Mutating a nanobody against the chaperone NapD

The target is NapD from Oxalobacteraceae: MLPPSVARSAQDDTDIHIAGLIVHASRTELAAVRSHIALLPKAIVHAADADGRMVVTLETDSSQRALDCMDALRALPGVLNVALVYQHAEPAAAMDEEVE

The starting nanobody is: QVQLQESGGGLVQAGGSLRLSCTTSGFTFSDYDVSWFRQAPGEEREFVGAINPGSGRTDYADSVKGRFTISRDNAKNTFYLQMNSLKTEDTAVYYCAAQDIRPFLYPRGSSYQYWGQGTQVTVSS

The predicted pose of the binder on its target:
Amino acid sequence: MLPPSVARSAQDDTDIHIAGLIVHASRTELAAVRSHIALLPKAIVHAADADGRMVVTLETDSSQRALDCMDALRALPGVLNVALVYQHAEPAAAMDEEVE
Amino acid sequence: QVQLQESGGGLVQAGGSLRLSCTTSGFTFSDYDVSWFRQAPGEEREFVGAINPGSGRTDYADSVKGRFTISRDNAKNTFYLQMNSLKTEDTAVYYCAAQDIRPFLYPRGSSYQYWGQGTQVTVSS
């Protein structure tokens, strides 16, 4: 007879969530916003255009954490909009395999 | 209460160097990014660079990359802006600021930014 709780505990610490975002910042605050994002652990600014739109990826440990980080980005001075354009989750062990 | 005070400004010739200091109190280093900004008369304030004091990572505006370096001394609660190869265009009042990054670390509803009073840097040709 298997204990019913064992399978649930194995799930809690293994998922890695990748969120792809478009962050739009005002022209005057773009450099500061870009730098605050660049300084976050596990965040990457991939591109920024002259209109103040940035392509950002976040790696977090849950989808709720990614949503919380989007709200934090919206609270930064000069952020006009944050849009989720893609989200993917996978177990942490799968990230060691060849994916990219 | 978070407080920041700049010092080390002055007059310097183009091509020279100057180091600014930002003495801080009232915040936990891992909870804030420290940034440098500058403002010339009649212009909007411009971002210069930032450091996350917990990780030590830095980032810079394109106009100063390769010339300016941000560092810290945790024992003195002080952050530095080392400015090399100065140009007349670098003339401005320089400010340090602390940006609350706790909303990225914990669920919170607000983000605050604290500012020093500024120090004048004048680069002569």

The site spans two helical stretches of NapD and the loops that follow them. One stretch presents A32, S35, H36 and L39, followed by L40 and P41. The other presents R65, C69, A72 and L73, followed by L76 and P77. The nanobody's framework, CDR1 and CDR2 meet the first, while CDR3 reaches across both. Residues are numbered sequentially along each chain, without an antibody numbering scheme. All structures and effects here come from comparing predictions, and none is measured.

Each mutant is compared with the baseline, the best design so far, and mutations are always in the nanobody. The first is L to F at position 105 in CDR3, where leucine only grazes target R65. Predicted affinity rises, and the mutant becomes the baseline. The ring rests on target L40 and P41, probably supplying nonpolar contact that leucine misses here. A salt bridge also appears between binder R45 and target E29.

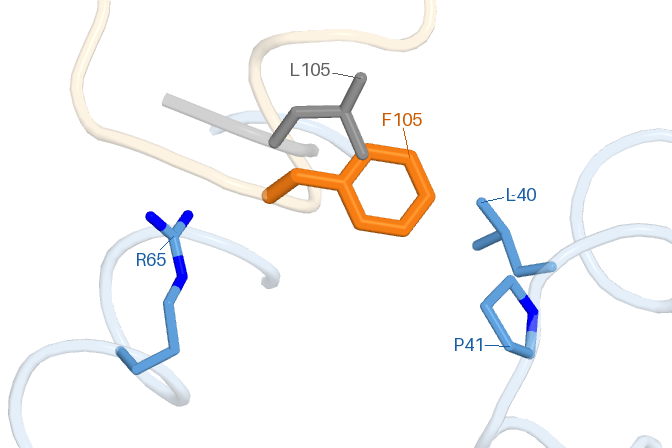
L to F at position 105, with the old side chain gray, the new one orange, and target L40, P41 and R65 blue. These views use one predicted model apiece and draw its polar contacts as dashes; only those that persist from model to model count as bonds in the text.

Next door, F to D at position 104 replaces a ring that lies against target L40, C69, A72, L73 and L76. This is expected to hurt badly and is dropped. No reliable pose emerges, plausibly because a small, charged side chain cannot fill this hydrophobic patch and is costly to remove from water.

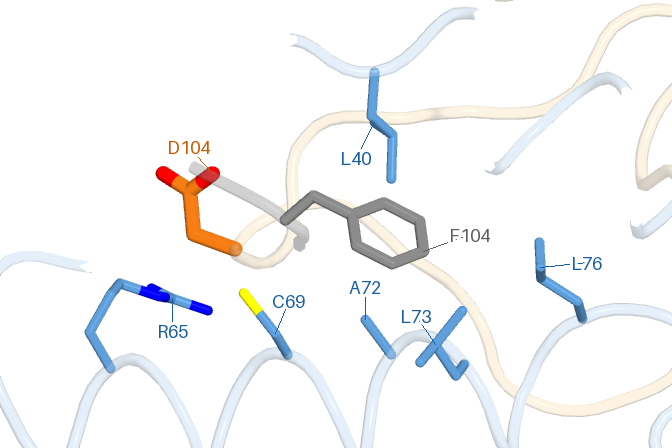
F to D at position 104, overlaid on the baseline pose beside target L40, C69, A72, L73 and L76.

One mutant combines F to W at position 104, F to E at position 105 and S to I at position 111. The two rings cover the hydrophobic patch and target P41, while the serine has no steady partner. Predicted affinity falls sharply, and the baseline stays. The complex cannot be placed with confidence. Extra bulk at 104 or charge at 105 could be responsible, but the effects cannot be separated.

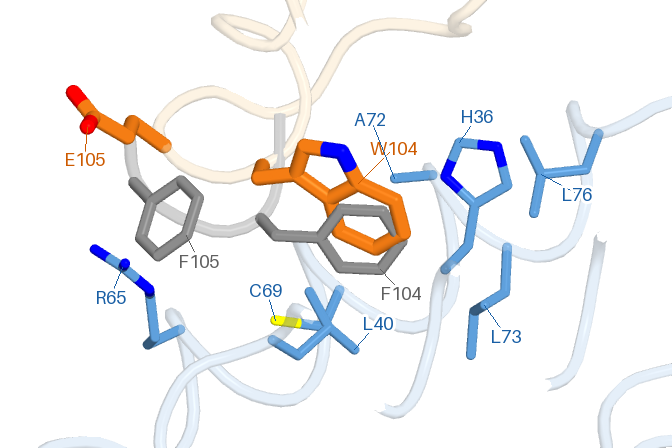
F to W at position 104 and F to E at position 105, near target L40, R65, A72 and L76.

Another joins S to Y at position 35, I to V at position 51 and F to I at position 104. Binder S35 and I51 only brush target H36 and L39, respectively, whereas F104 sits on the patch. The set is computed to be strongly unfavorable and is discarded. The pose is uncertain. Losing the flat ring at 104 is one possible cause, and crowding by the new tyrosine is another.

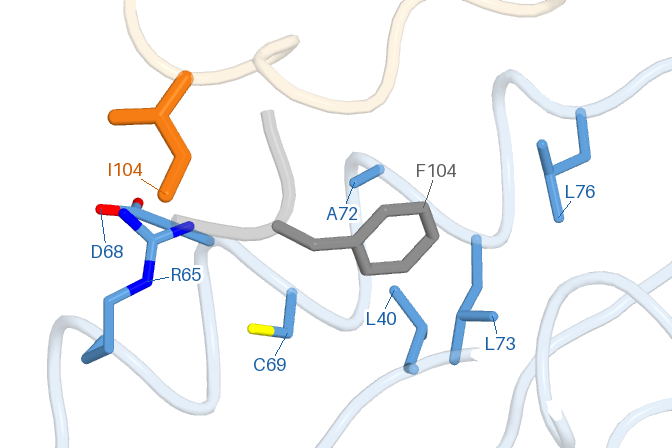
F to I at position 104, overlaid on the baseline pose beside target L40, C69, A72, L73 and L76.

Within CDR3, Q to L at position 99 comes with Y to F at position 106. The glutamine lies against target H36 and L76, and the tyrosine skims R65. The pair is expected to help, and both are carried forward. The new residues keep the same partners, although binder P103 loses a backbone hydrogen bond to target R65 and F104 loses touch with target C69. Leucine may suit the nonpolar L76 better than an amide does.

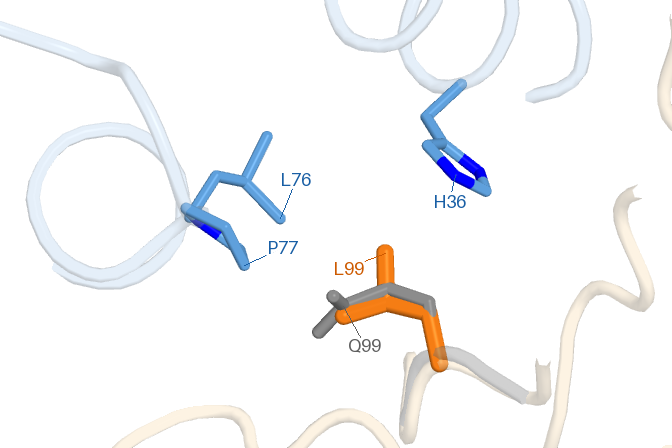
Q to L at position 99, with target H36, L76 and P77.

L to Q at position 99 then reverses just the residue facing target H36 and L76. Predicted affinity falls, so leucine stays. Glutamine reaches the same partners, which suggests that leucine's advantage lies in its hydrophobic character. A single reversal like this shows that one member of a pair matters in its own right.

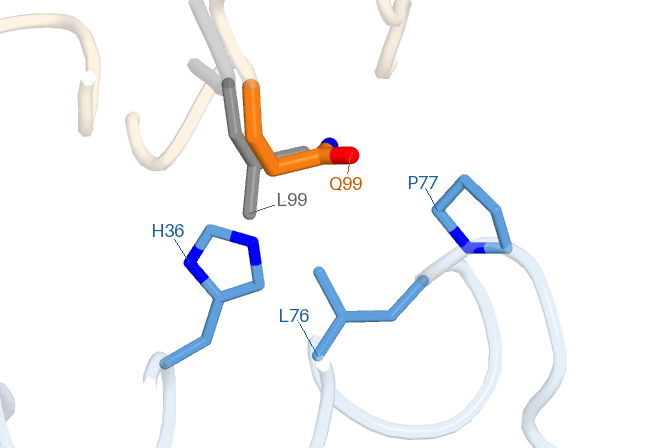
L to Q at position 99, with target H36, L76 and P77.

In CDR2, R to T at position 57 replaces an arginine that hydrogen bonds to the backbone of target A38 and leans on L39. The mutation is computed to be highly unfavorable and is not kept. No dependable pose results. Arginine can donate hydrogen bonds to exposed carbonyls at a helix end, and threonine is probably too short to do so from here.

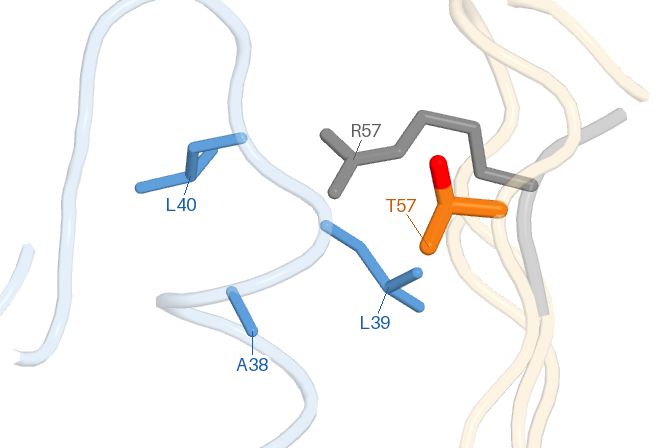
R to T at position 57, overlaid on the baseline pose beside target A38, L39 and L40.

F to V at position 105 alters a residue that now touches target P41 and makes a backbone hydrogen bond to R65. Predicted affinity falls steeply, and phenylalanine remains. Valine only grazes R65, and binder D33 no longer rests against target H36, though F104 regains target C69. A short, branched side chain seems unable to reach the P41 loop.

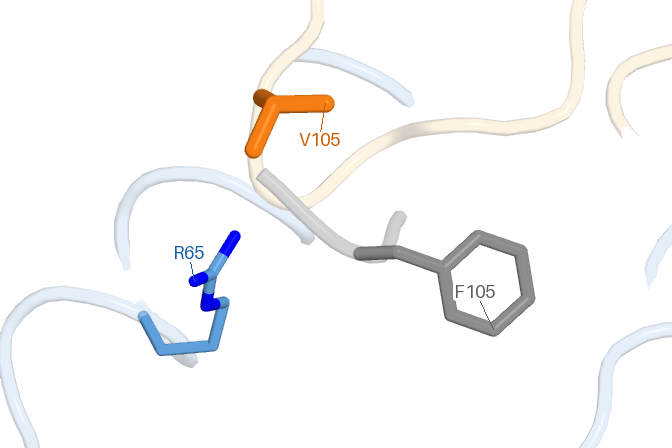
F to V at position 105 near target R65, with the old binder overlaid on the new pose.

P to I at position 103 is paired with S to Q at position 110. The proline sits against target A72, and the serine lightly touches A75. This is expected to hurt, and neither is retained. Both contacts persist, while target P77 trades binder Q113 for L99. These contacts do not explain the decline.

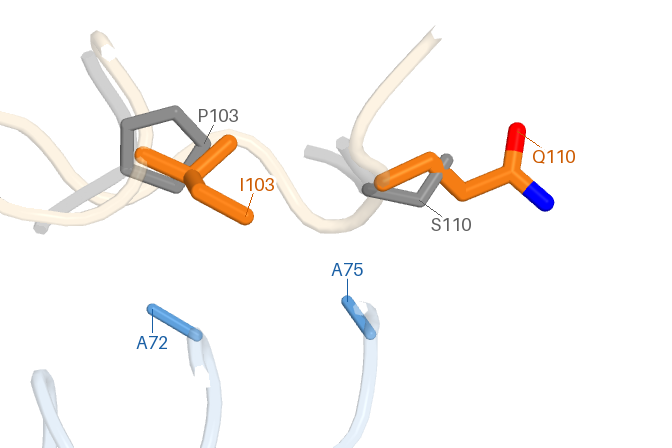
P to I at position 103 and S to Q at position 110, with target A72 and A75.

In CDR1, D to E at position 33 lengthens an acid that lies against target H36 and hydrogen bonds to it. The change is computed to be unfavorable, leaving the baseline in place. Glutamate keeps both interactions, and both it and binder D59 gain contact with target L39. Added contact is not always a benefit, perhaps here because it brings charge against a nonpolar side chain.

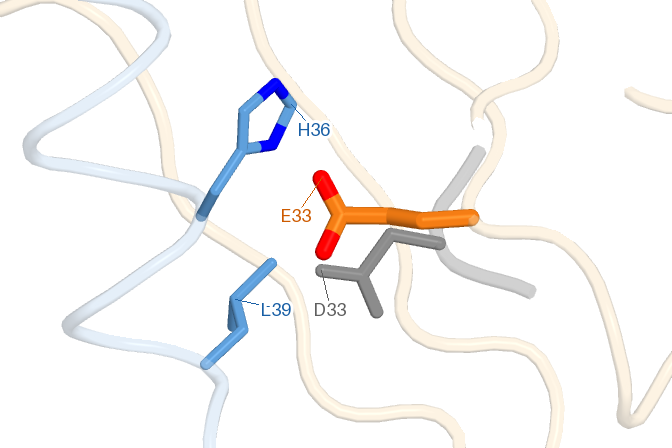
D to E at position 33, with target H36 and L39.

R to T at position 57 returns alongside F to L at position 106 and P to V at position 107. The arginine holds target A38 and L39, while both CDR3 residues skim target R65 and the proline also skims D68. Predicted affinity falls a long way, and the set is dropped. There is no trustworthy pose. The threonine did as much alone, so little can be learned about its companions.

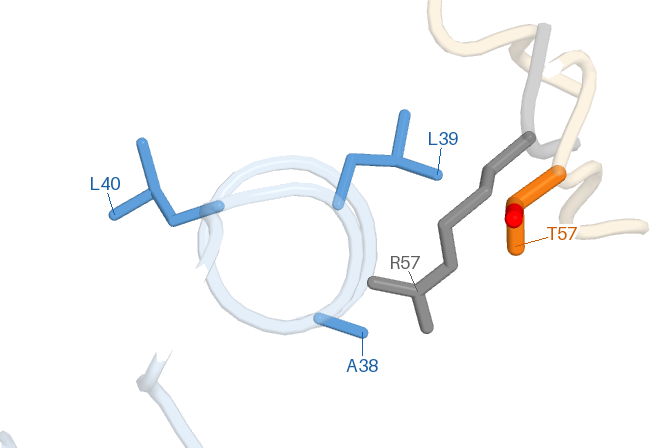
R to T at position 57, laid onto the baseline pose with target A38, L39 and L40.

F to Y at position 104 adds a hydroxyl to the ring lying on target L40, A72, L73 and L76. On this baseline it is expected to hurt severely and is set aside. The pose becomes uncertain. A hydroxyl near a hydrophobic patch needs room and a hydrogen bond partner, which it may not find in this setting.

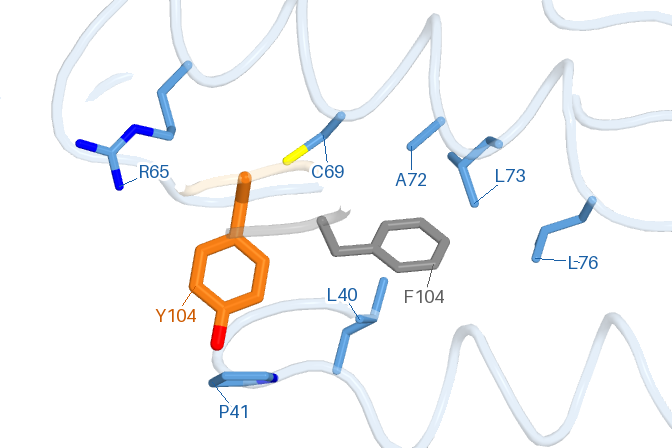
F to Y at position 104, with target L40, P41, A72, L73 and L76.

F to R at position 104 offers those same target residues a long, positively charged side chain. This is computed to be very unfavorable, and phenylalanine stays. Again no convincing pose forms. As with aspartate, the likely difficulty is charge on a nonpolar surface, whatever its sign.

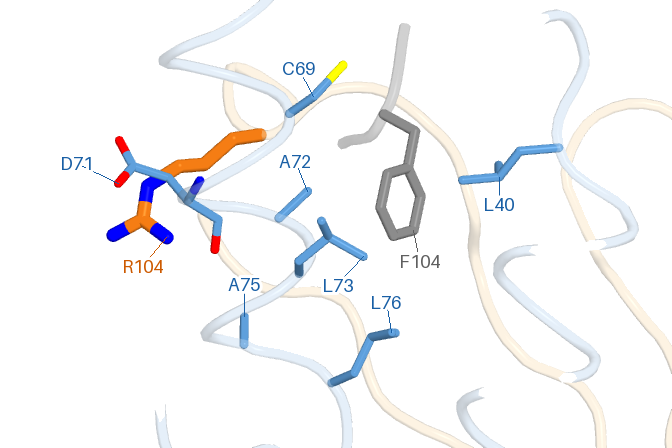
F to R at position 104, overlaid on the baseline pose beside target L40, A72, L73 and L76.

D to I at position 33 exchanges the acid bonded to target H36 for a branched hydrocarbon. Predicted affinity rises, making this the new baseline. Isoleucine lies against both H36 and L39. Target L39 also gains a backbone hydrogen bond from binder N52 and contact with D59, while binder L99 reaches target P77 and P103 leaves target A72. Since glutamate also reached L39, the benefit probably comes from covering it without a charge.

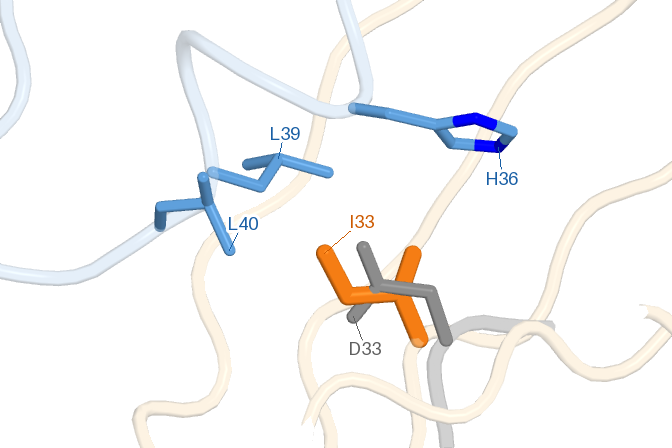
D to I at position 33, with target H36, L39 and L40.

The next mutant carries S to Q at position 35, N to L at position 52 and R to M at position 57. All three old residues form hydrogen bonds: the serine to target H36, the asparagine to the L39 backbone, and the arginine to the backbones of A38 and L39. The combination is expected to hurt greatly and is discarded. It yields no reliable pose. Leucine and methionine side chains cannot donate those backbone bonds, a plausible cause, though no single mutation is isolated.

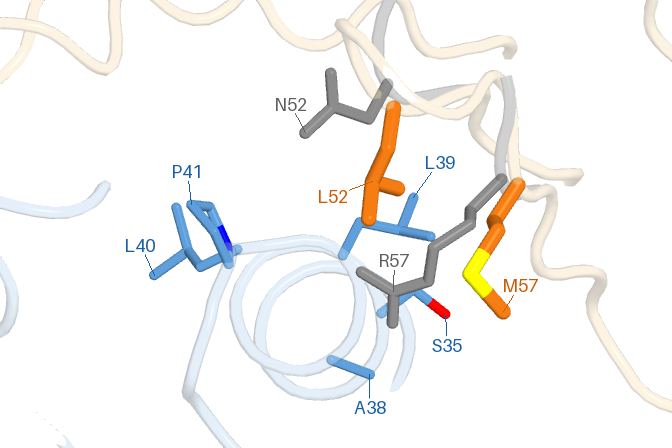
R to M at position 57 and N to L at position 52, overlaid on the baseline pose beside target A38, L39 and L40.

F to Y at position 104 is tried again, now with I33 present and the old ring touching target L40, C69, A72, L73 and L76. Predicted affinity is about unchanged, so the baseline keeps phenylalanine. Tyrosine contacts L40, P41, C69 and A72, hydrogen bonds to the P41 backbone, and bonds through its own backbone to R65. Finding a polar partner may offset the loss of L73 and L76. The same mutation can thus fare very differently on closely related baselines.

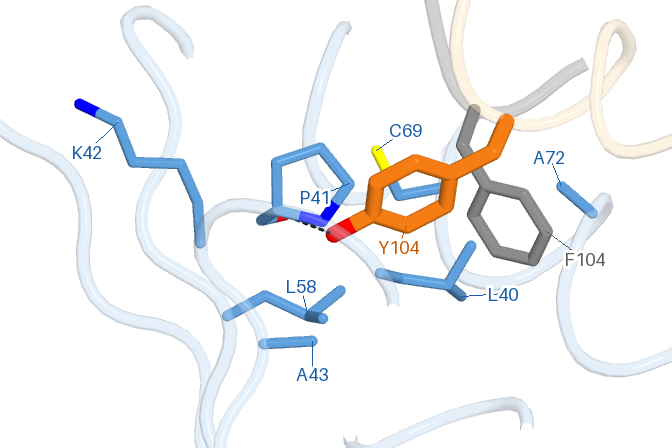
F to Y at position 104, with target L40, P41, C69 and A72.

Back in CDR2, I to L at position 51 accompanies R to S at position 57. The isoleucine only brushes target L39, while the arginine leans on it and bonds to the backbones of A38 and L39. Predicted affinity falls heavily, and both mutations are dropped. The pose cannot be settled. Serine, like threonine, probably lacks the reach for those bonds, though the leucine may also play a part.

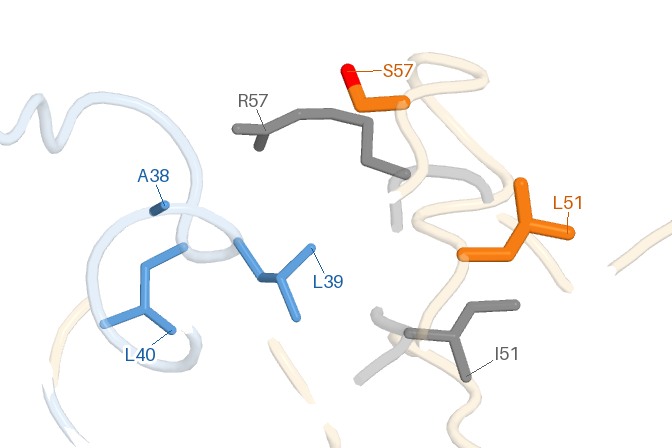
R to S at position 57 and I to L at position 51, with target A38, L39 and L40.

F to L at position 105 comes with F to Y at position 106 and S to V at position 111. Binder F105 touches target P41 and makes a backbone bond to R65, F106 grazes R65, and S111 meets target L76. The set is computed to be favorable and is kept. Leucine retains P41, residue 106 now makes a backbone bond to R65, and valine covers target A72, A75 and L76. That wider nonpolar contact is a likely contributor, although valine is never tested alone.

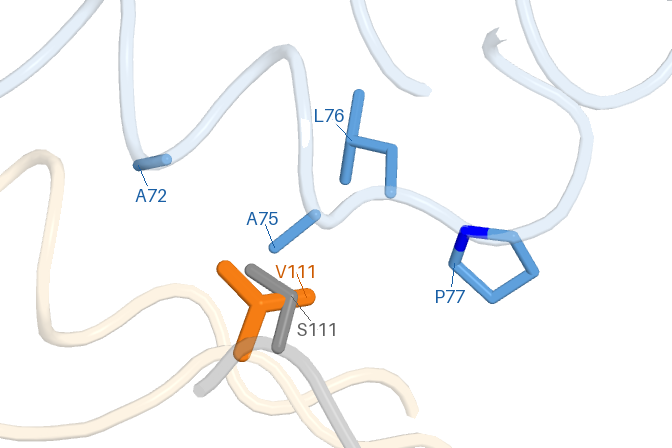
S to V at position 111, with target A72, A75, L76 and P77.

That mutant is the best design overall: QVQLQESGGGLVQAGGSLRLSCTTSGFTFSDYIVSWFRQAPGEEREFVGAINPGSGRTDYADSVKGRFTISRDNAKNTFYLQMNSLKTEDTAVYYCAALDIRPFLYPRGSVYQYWGQGTQVTVSS

Its predicted affinity is far above that of the start, and its interface is modelled with confidence. Positions 105 and 106 are back to their starting residues, so the net mutations are D to I at position 33, Q to L at position 99 and S to V at position 111.

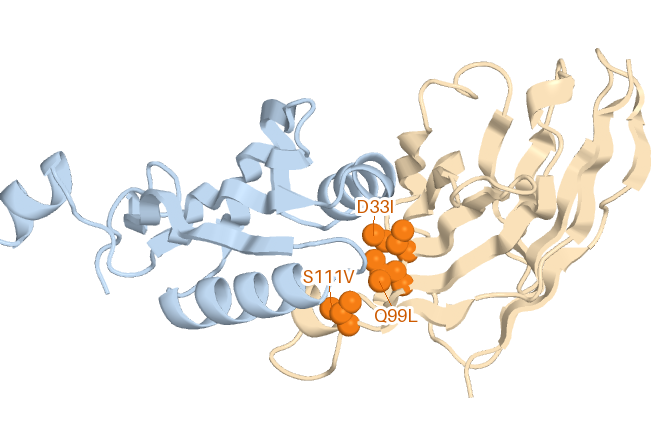
The final complex, with NapD pale blue, the nanobody pale orange and the side chains that differ from the start as orange spheres.

Against this site on NapD, the predictions favor a hydrophobic center edged with hydrogen bonds. Binder position 104 is best served by phenylalanine on target L40, C69, A72, L73 and L76, with tyrosine matching it on only one baseline. Around it, they favor isoleucine at 33 against target H36 and L39, leucine at 99 against target H36, L76 and P77, and probably valine at 111. Position 105 appears to need a nonpolar side chain long enough to reach target P41, such as phenylalanine or leucine.

At the edges, the predictions favor keeping binder R57 bonded to the target backbone near A38, since every mutant lacking it fares far worse. The best model also has binder N52 bonded to the backbone of target L39, and the CDR3 backbone bonded to target R65. The predictions argue against a charge of either sign at 104, short side chains at 57 or 105, an acid at 33 and glutamine at 99.